# Side-chain swaps in a minibinder against a phi13 family phage major tail protein

A phenylalanine on the target's amino-terminal strand, just past a lysine, a valine and an arginine, is the most distinctive residue of this site. The target is a phage major tail protein of the phi13 family from Atopobiaceae, or possibly one domain of it.

Target sequence: MAAEQKVRFGLSKLHFAELTADGKAAKPWPNIGAKSVSVSNGSSSSMSIPADNNPNFFTKSGGASGKEYEFEATRFVRDFYTKILGQTKDATTGALVESVDDVAKQFAVGFEISGDLGGYRVWVLNCAATGVPTYSANTNTEGSLSESSEKLSVKASSIKCKDGKERTVVTFEPGDAGYATAFDAVPFLAAAA

The starting design is a 63-residue minibinder that the model cannot place reliably on the target.

Starting sequence: HRTYIYRLESKNGWIPGILEVDDDDDDDDDDEEEEEEEEYVMSFYLLFFPNIRRSGLQRIKTQ

In silico complex, binder last:
């Protein structure tokens, strides 16, 4: 059995943008509390996806070389659960309600990978969550203080951009023309209304 | 589990990354495995940083 390997990067400025069925991207919104991203080869991995009821899910053999990402944050914000996972916010109490009828959307993920002289701003253009965020909490022995995080697993695939080219990842370096505005819109995708 | 600390030299400074290995495998690893490890790590850096050079990748020795 081969050892499982993954590479972890510290990150900040985590952003999400839901995608329409025709690949247009919403305006990105932030998820405060980002900690890290891990990436591993999931090549040839197969995943059971409800195809007939969720046509926005990509197939298990997408063109993104099978990379799998795990994003860690102190928490994922309500907009992630409502806009991406399709959960309903109760109008009276404000509670998030998970239902079997929820329909998840594909989405773009933007983030900044830390570097000494400035971060690299990255977009993974076309992601699907493989589950809801998982929660873990650490309780100290005196009971009241805990540090917790949530982890989100996604699988990336390529997407046909508005210029007709298929892309998976876009990266801006400090000094690139698009760096300062990298999180204002998902690059290369048309804007959703 | 084992972790290895890497960093990559770029025009904009060093970019740290951590290789995490699930080492429940007790087979006969050789000196050539380090080169394969570097290629593996480099493939993930190239995912995000397409203009980097392989010669800029360093494994940081830890005590």
């Amino acid at each position: 059995m081969a050892a499982e390997q993954k590479v972890r990067f510290g990150l900040s400025k985590l952003h999400f943008a839901e995608l329409t069925a025709d690949g247009k991207a919403a305006k990105p919104w932030p998820n405060i509390g980002a900690k890290s991203v891990s990436v591993s080869n999931g090549s040839s991995s197969s995943m059971s996806i409800p195809a007939d009821n969720n046509p926005n899910f990509f197939t298990k053999s997408g063109g993104a070389s099978g990379k799998e990402y795990e994003f860690e944050a102190t928490r994922f914000v309500r907009d992630f659960y409502t806009k991406i996972l399709g959960q309903t916010k109760d109008a009276t109490t404000g509670a998030l309600v998970e239902s079997v009828d929820d329909v998840a959307k594909q989405f773009a993920v933007g983030f900044e990978i830390s570097g000494d002289l400035g971060g690299y701003r990255v977009w993974v253009l076309n992601c699907a969550a493989t589950g809801v965020p998982t929660y873990s909490a650490n309780t100290n022995t005196e009971g009241s203080l805990s540090e917790s995080s949530e982890k989100l697993s996604v699988k990336a695939s390529s997407i046909k951009c508005k210029d007709g080219k298929e892309r998976t990842v876009v990266t801006f370096e400090p000094g690139d023309a698009g760096y300062a505005t990298a999180f204002d819109a998902v690059p290369f995708l048309a804007a959703a209304a | 589990h084992r972790t290895y600390i890497y960093r990559l030299e770029s025009k904009n400074g060093w970019i740290p990354g951590i290789l995490e290995v699930d080492d429940d495998d007790d087979d006969d690893d050789d000196d050539e495995e380090e080169e394969e490890e570097e290629e593996y790590v480099m493939s993930f850096y190239l995912l995000f940083f397409p203009n980097i050079r392989r010669s800029g990748l360093q494994r940081i020795k830890t005590q």

All structures and outcomes here are computed from a structural model, so they are plausible but have not been measured. Each variant is made from the running best and compared with it.

## N12I, E20D and D25S

With N12I and D25S in binder loops and E20D in its second strand, the variant is a poorer predicted binder than the start. The swaps make one loop position hydrophobic, shorten an acidic side chain and remove a negative charge. Neither design has a dependable pose, so contacts cannot explain the difference. The start remains the running best.

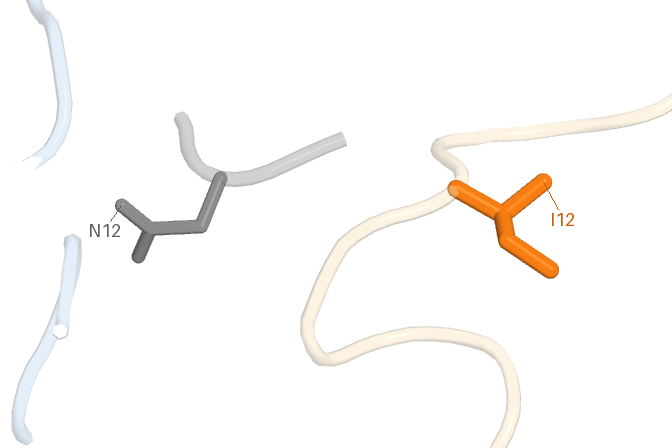
N12I with the old binder laid onto the new pose, old side chain gray and new orange; target residues, blue in these close-ups, are too distant here to be drawn. Here and below, any dashes link polar atoms that lie close in one sampled model; the description keeps to bonds found in a majority of the models.

## Y40F and S43E

Swapping Y40F and S43E into the binder's first helix gives a better predicted binder, and both are carried forward. The complex now has a defined pose, in which binder Phe40 rests against target Gln5, Lys6, Val7, Val39, Ser40 and Asn41. Binder Glu43 finds no consistent partner. Losing the tyrosine hydroxyl may let the ring settle more easily beside the target's valines, but the swaps arrive together and neither can take sole credit.

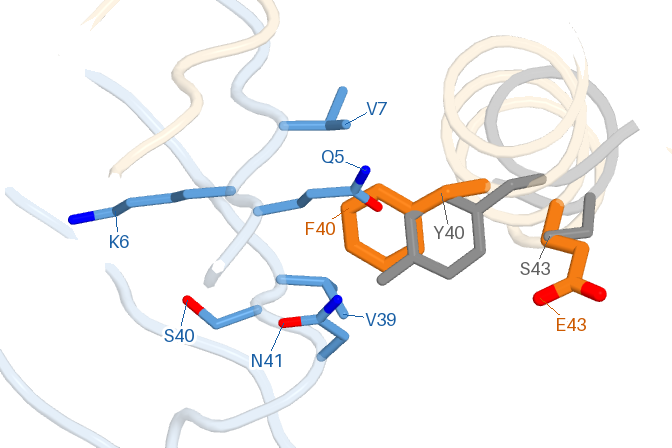
Y40F and S43E, with target Gln5, Lys6, Val7, Val39, Ser40 and Asn41.

## W14S

W14S, in the binder's second strand, yields a better predicted binder and joins the running best. The tryptophan lies against target Asp116 and shares a backbone hydrogen bond with it, whereas the serine hydrogen-bonds to Asp116 without the bulk.

Elsewhere, binder Asn12 gains contact with target Tyr120 and binder Phe44 with target Tyr69, while binder Ile18 and Phe44 stop leaning on target Arg8. A small polar residue is a reasonable neighbor for a loop aspartate, though the benefit may come from these wider adjustments.

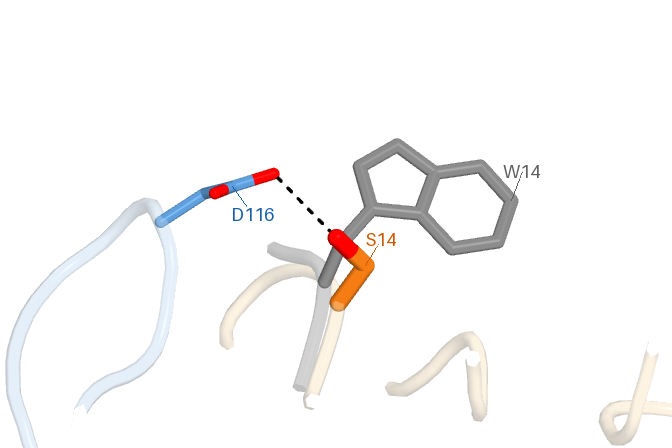
W14S beside target Asp116.

## E20A, D22V and F49N

The variant carrying E20A and D22V in the second strand and F49N in a loop is a far poorer predicted binder, with no reliable pose. In the running best, binder Glu20 and Asp22 pair through their backbones with target Lys6 and Glu4, and Glu20 forms a salt bridge with target Arg8. Binder Phe49 sits against target Phe9, Ile113 and Tyr120.

Alanine cannot make the salt bridge, and asparagine is a poor substitute for a ring on a hydrophobic surface. Either loss could outweigh any relief from removing the negative charge near target Glu4.

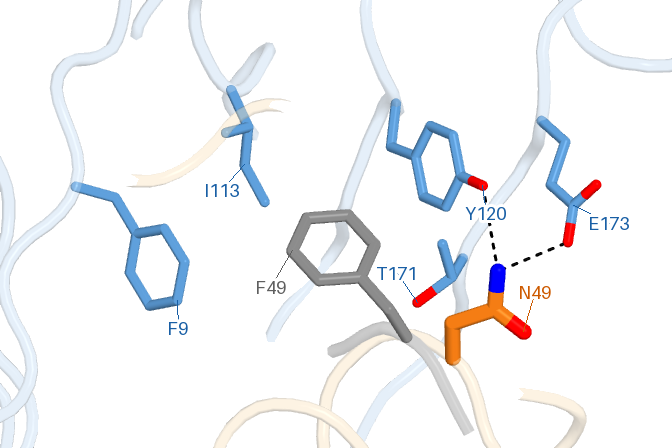
F49N, with target Phe9, Ile113, Tyr120, Thr171 and Glu173.

## E20K, L47V and F49M

Combining E20K in the strand, L47V in the helix and F49M just beyond it produces a much poorer predicted binder that the model can no longer place. Lysine puts a positive charge where binder Glu20 pairs with target Arg8. Valine has less reach than binder Leu47, which touches target Gly63, Ala64, Lys67 and Tyr69, and methionine removes the flat ring beside target Phe9 and Tyr120. Charge repulsion is a plausible cause, but it cannot be separated from the changes in packing.

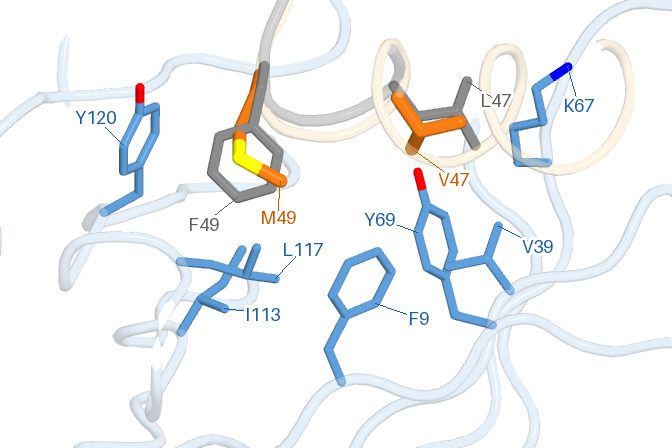
L47V and F49M, with target Phe9, Val39, Lys67, Tyr69, Ile113, Leu117 and Tyr120.

## I18D

On its own, I18D in the second strand makes the design a far poorer predicted binder, and the pose becomes uncertain. Binder Ile18 hydrogen-bonds to target Arg8, backbone to backbone. Aspartate could in principle keep that bond and even attract the arginine. However, it favors strand geometry much less than the beta-branched isoleucine does, so it may unsettle the pairing strand or the binder's own fold.

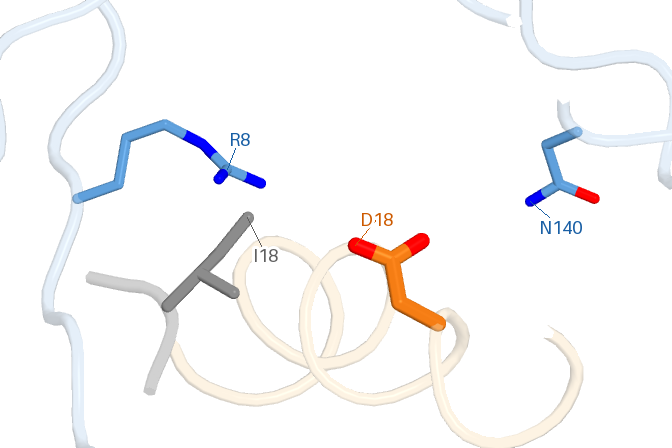
I18D, with the variant laid onto the earlier design's pose, near target Arg8 and Asn140.

## F40R

The helix swap F40R results in a far poorer predicted binder. Binder Phe40 spans the target from Gln5, Lys6 and Val7 across to Val39, Ser40 and Asn41, whereas the arginine only grazes Gln5 and Asn41. Binder Phe44 also leaves target Phe9, Ser38 and Tyr69. This isolated swap suggests that a flexible, charged side chain cannot replace the nonpolar ring in seating the helix.

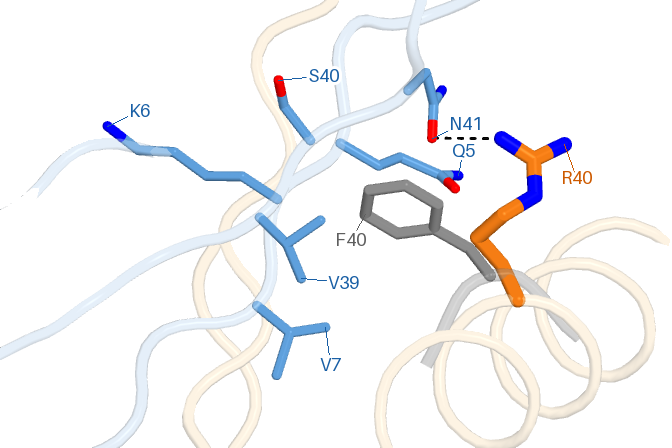
F40R, with target Gln5, Lys6, Val7, Val39, Ser40 and Asn41.

## F48S

F48S, at the end of the helix, leaves a much poorer predicted binder with no trustworthy placement. Binder Phe48 nestles among target Phe9, Tyr69, Phe111, Ile113 and Val122, and its backbone hydrogen-bonds to target Thr171. Serine could still offer that backbone bond, but it is too small and polar to fill an aromatic and aliphatic pocket. The ring therefore appears to be a main anchor.

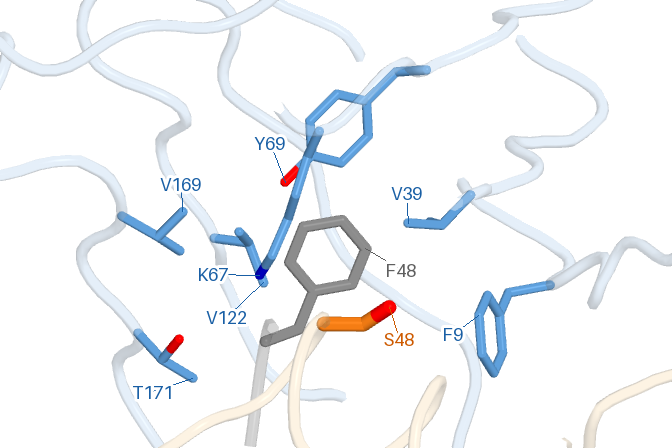
F48S, with target Phe9, Val39, Lys67, Tyr69, Val122, Val169 and Thr171.

## F44R and L47V

With F44R and L47V together in the helix, the design is a poorer predicted binder. Binder Phe44 covers target Val7, Phe9, Val37, Ser38, Val39 and Tyr69. Arginine keeps Val7 and Val39 and adds a hydrogen bond to the backbone of target Ser40. Binder Val47 retains target Lys67 and Tyr69 but falls short of Gly63 and Ala64. Placing a charge against valines may be costly, although the shorter residue at binder position 47 could contribute.

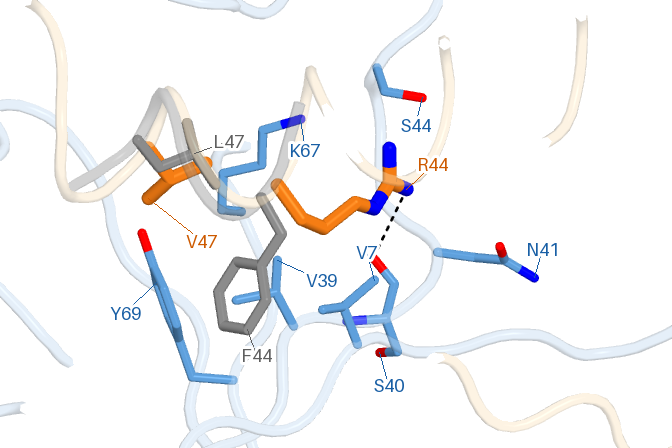
F44R and L47V, with target Val7, Val39, Ser40, Asn41, Lys67 and Tyr69.

## S14N, L47Y and F49V

S14N in the strand, L47Y in the helix and F49V in the following loop make a far poorer predicted binder with no settled pose. Asparagine enlarges the side chain that bonds to target Asp116, tyrosine may crowd the space beside target Lys67 and Tyr69, and valine offers less surface to target Phe9, Ile113 and Tyr120. Any of the three could be responsible.

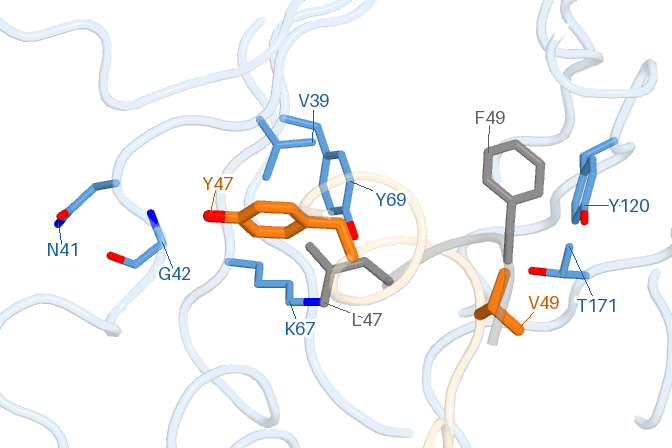
L47Y and F49V, with target Val39, Asn41, Gly42, Lys67, Tyr69, Tyr120 and Thr171.

## L47M

The single helix swap L47M gives a poorer predicted binder. Methionine keeps target Tyr69 and reaches Val39, but gives up the leucine's contacts with target Gly63, Ala64 and Lys67. Farther away, binder Asn12 loses its backbone bond to target Leu117 and its hold on Tyr120. New contacts with target Arg8 and Thr171 apparently do not compensate. The longer, unbranched side chain may shift the binder enough to loosen its Asn12 loop.

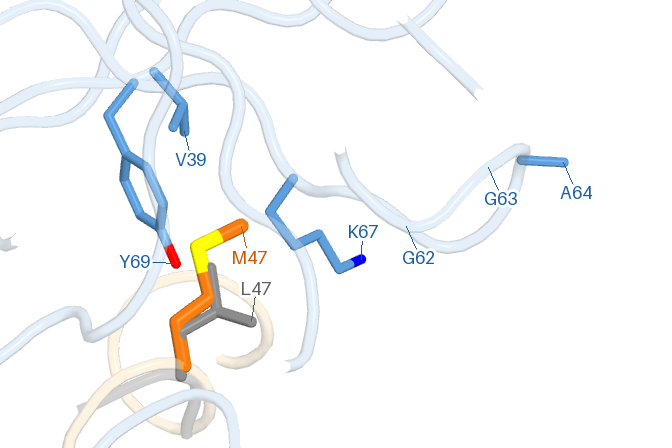
L47M, with target Val39, Gly62, Gly63, Ala64, Lys67 and Tyr69.

## I18V, L19F and E37R

The strand swaps I18V and L19F, joined by E37R in the helix, produce a poorer predicted binder. Binder Val18 keeps the backbone bond to target Arg8 and now leans on it. Binder Phe19 rests against target Gln5, which the leucine only brushes, while binder Arg37 loses the glutamate's faint contact with that residue. These small changes do not clearly explain the result.

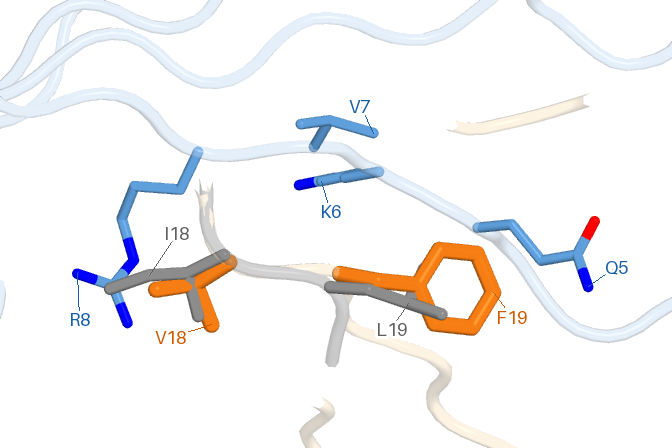
I18V and L19F, with target Gln5, Lys6, Val7 and Arg8.

## G13Q, E20M and L47R

Together, G13Q in a loop, E20M in the strand and L47R in the helix yield a much poorer predicted binder whose position is uncertain. Glutamine replaces a flexible glycine that skims target Asp116 and Leu117. Methionine cannot form the salt bridge to target Arg8, and arginine brings a positive charge toward target Lys67. Each is a plausible cost.

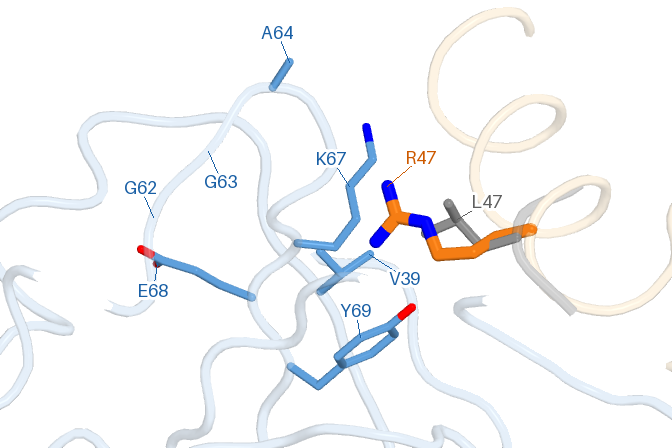
L47R, with target Val39, Gly63, Ala64, Lys67, Glu68 and Tyr69.

## F44M

With F44M in the helix, the variant is a better predicted binder and becomes the running best. Methionine keeps target Val7 and Val39, and trades Phe9, Val37, Ser38 and Tyr69 for Ser40 and Lys67. Binder Glu20 gains contact with target Lys6, while binder Phe40 withdraws from target Val39, Ser40 and Asn41. A pliable, uncharged side chain may fit the valines more comfortably than either a rigid ring or an arginine.

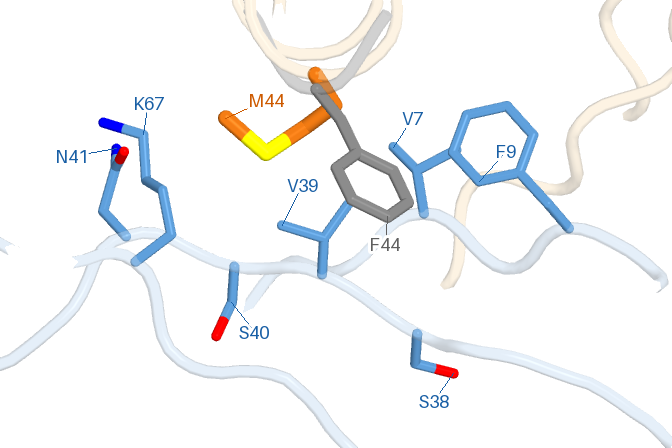
F44M, with target Val7, Phe9, Ser38, Val39, Ser40, Asn41 and Lys67.

## S10T, E38F and L47I

S10T in a loop, with E38F and L47I in the helix, gives a better predicted binder, and all three are carried forward. Binder Thr10 preserves the serine's hydrogen bond to target Tyr120, and binder position 38 has no lasting target contact before or after. Binder Ile47 keeps target Lys67 but leaves Val39, which binder Phe48 now reaches. The gain may reflect that repacking or a change within the binder, and no single swap can be credited.

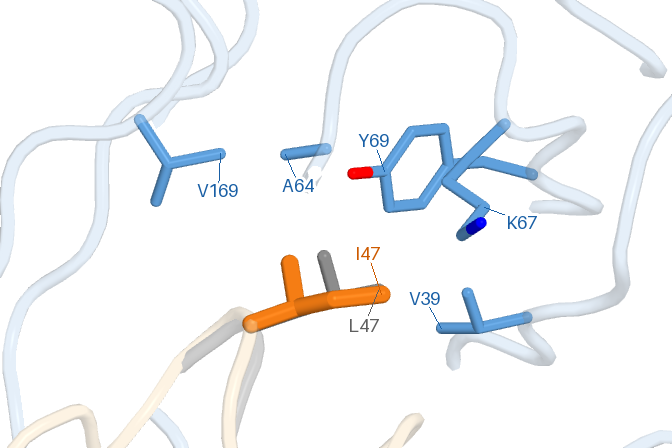
L47I, with target Val39, Ala64, Lys67, Tyr69 and Val169.

## S14W

Restoring the strand tryptophan with S14W leaves a comparable predicted binder, so serine stays. Both residues bond to target Asp116 through their backbone. Tryptophan adds a backbone-to-backbone bond and lies against Asp116, while binder Asp23 loses touch with target Ala3. Serine's earlier advantage seems to depend on the surrounding sequence.

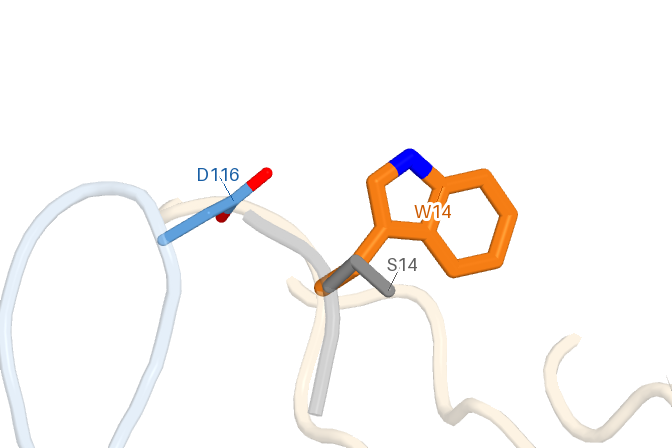
S14W beside target Asp116.

## D26E

The loop swap D26E makes a far poorer predicted binder. Neither acidic side chain holds a contact with the target. Elsewhere, binder Ser14 loses its bond to target Asp116, binder Phe48 leaves target Val39, and binder Asp22 moves away from target Glu4. These shifts hardly account for so large an effect from one extra methylene.

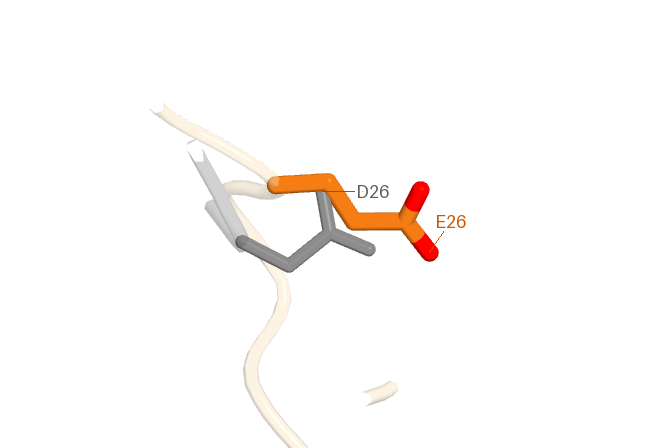
D26E with the old binder laid onto the new pose, and no target residue near enough to be drawn.

## N51R

After the loop swap N51R, the design is neither a better nor a poorer predicted binder, and the running best is unchanged. The asparagine has no consistent partner, whereas arginine forms salt bridges with target Glu173 and Asp176. Binder Lys11 loses its own bridge to Glu173, however, so the new pairing may largely replace an existing one.

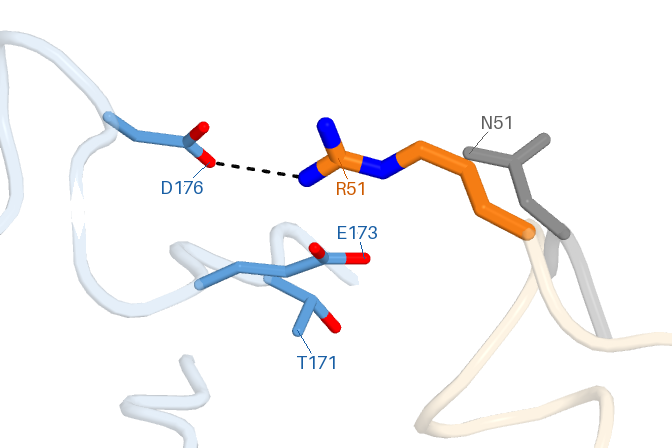
N51R, with target Thr171, Glu173 and Asp176.

## The final design and what the target wants

The overall best carries S10T, W14S, E38F, Y40F, S43E, F44M and L47I. It is a far better predicted binder than the start, with a confidently modelled interface.

Final sequence: HRTYIYRLETKNGSIPGILEVDDDDDDDDDDEEEEEEFEFVMEMYLIFFPNIRRSGLQRIKTQ

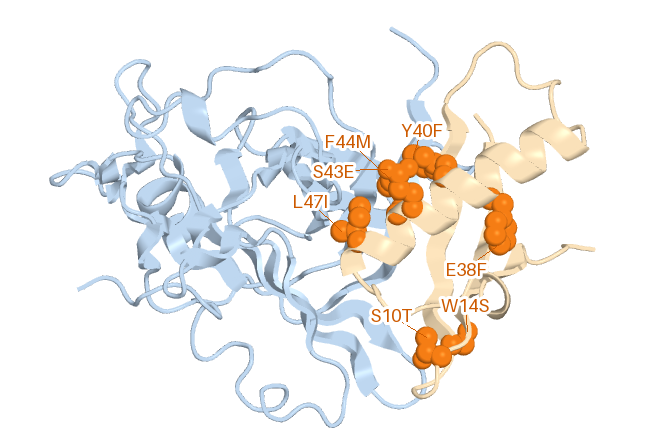
The whole final complex, target pale blue and binder pale orange, with side chains that differ from the start as orange spheres.

The predictions favor a binder helix with a nonpolar face: Phe48 in the pocket around target Phe9, Phe40 over target Gln5 to Val7, and Met44 against target Val7 and Val39. Leucine or isoleucine suits binder position 47, beside target Lys67, which also pairs with binder Glu43. Binder Phe49 looks worth keeping against target Ile113 and Tyr120, though it is never swapped alone.

They also favor a strand that pairs with target Arg8, Lys6 and Glu4 through binder positions 18, 20 and 22, with a strand-forming residue at 18 and glutamate at 20 for the target's positive charges. Polar binder residues 10 to 12 hold target Leu117, Tyr120 and Glu173, while position 14 accepts serine or tryptophan.

The predictions disfavor charged or small polar residues at the nonpolar anchors, aspartate at binder position 18 and, less certainly, losing the acid at 20. Even a conservative loop swap away from the interface, as at binder Asp26, needs checking.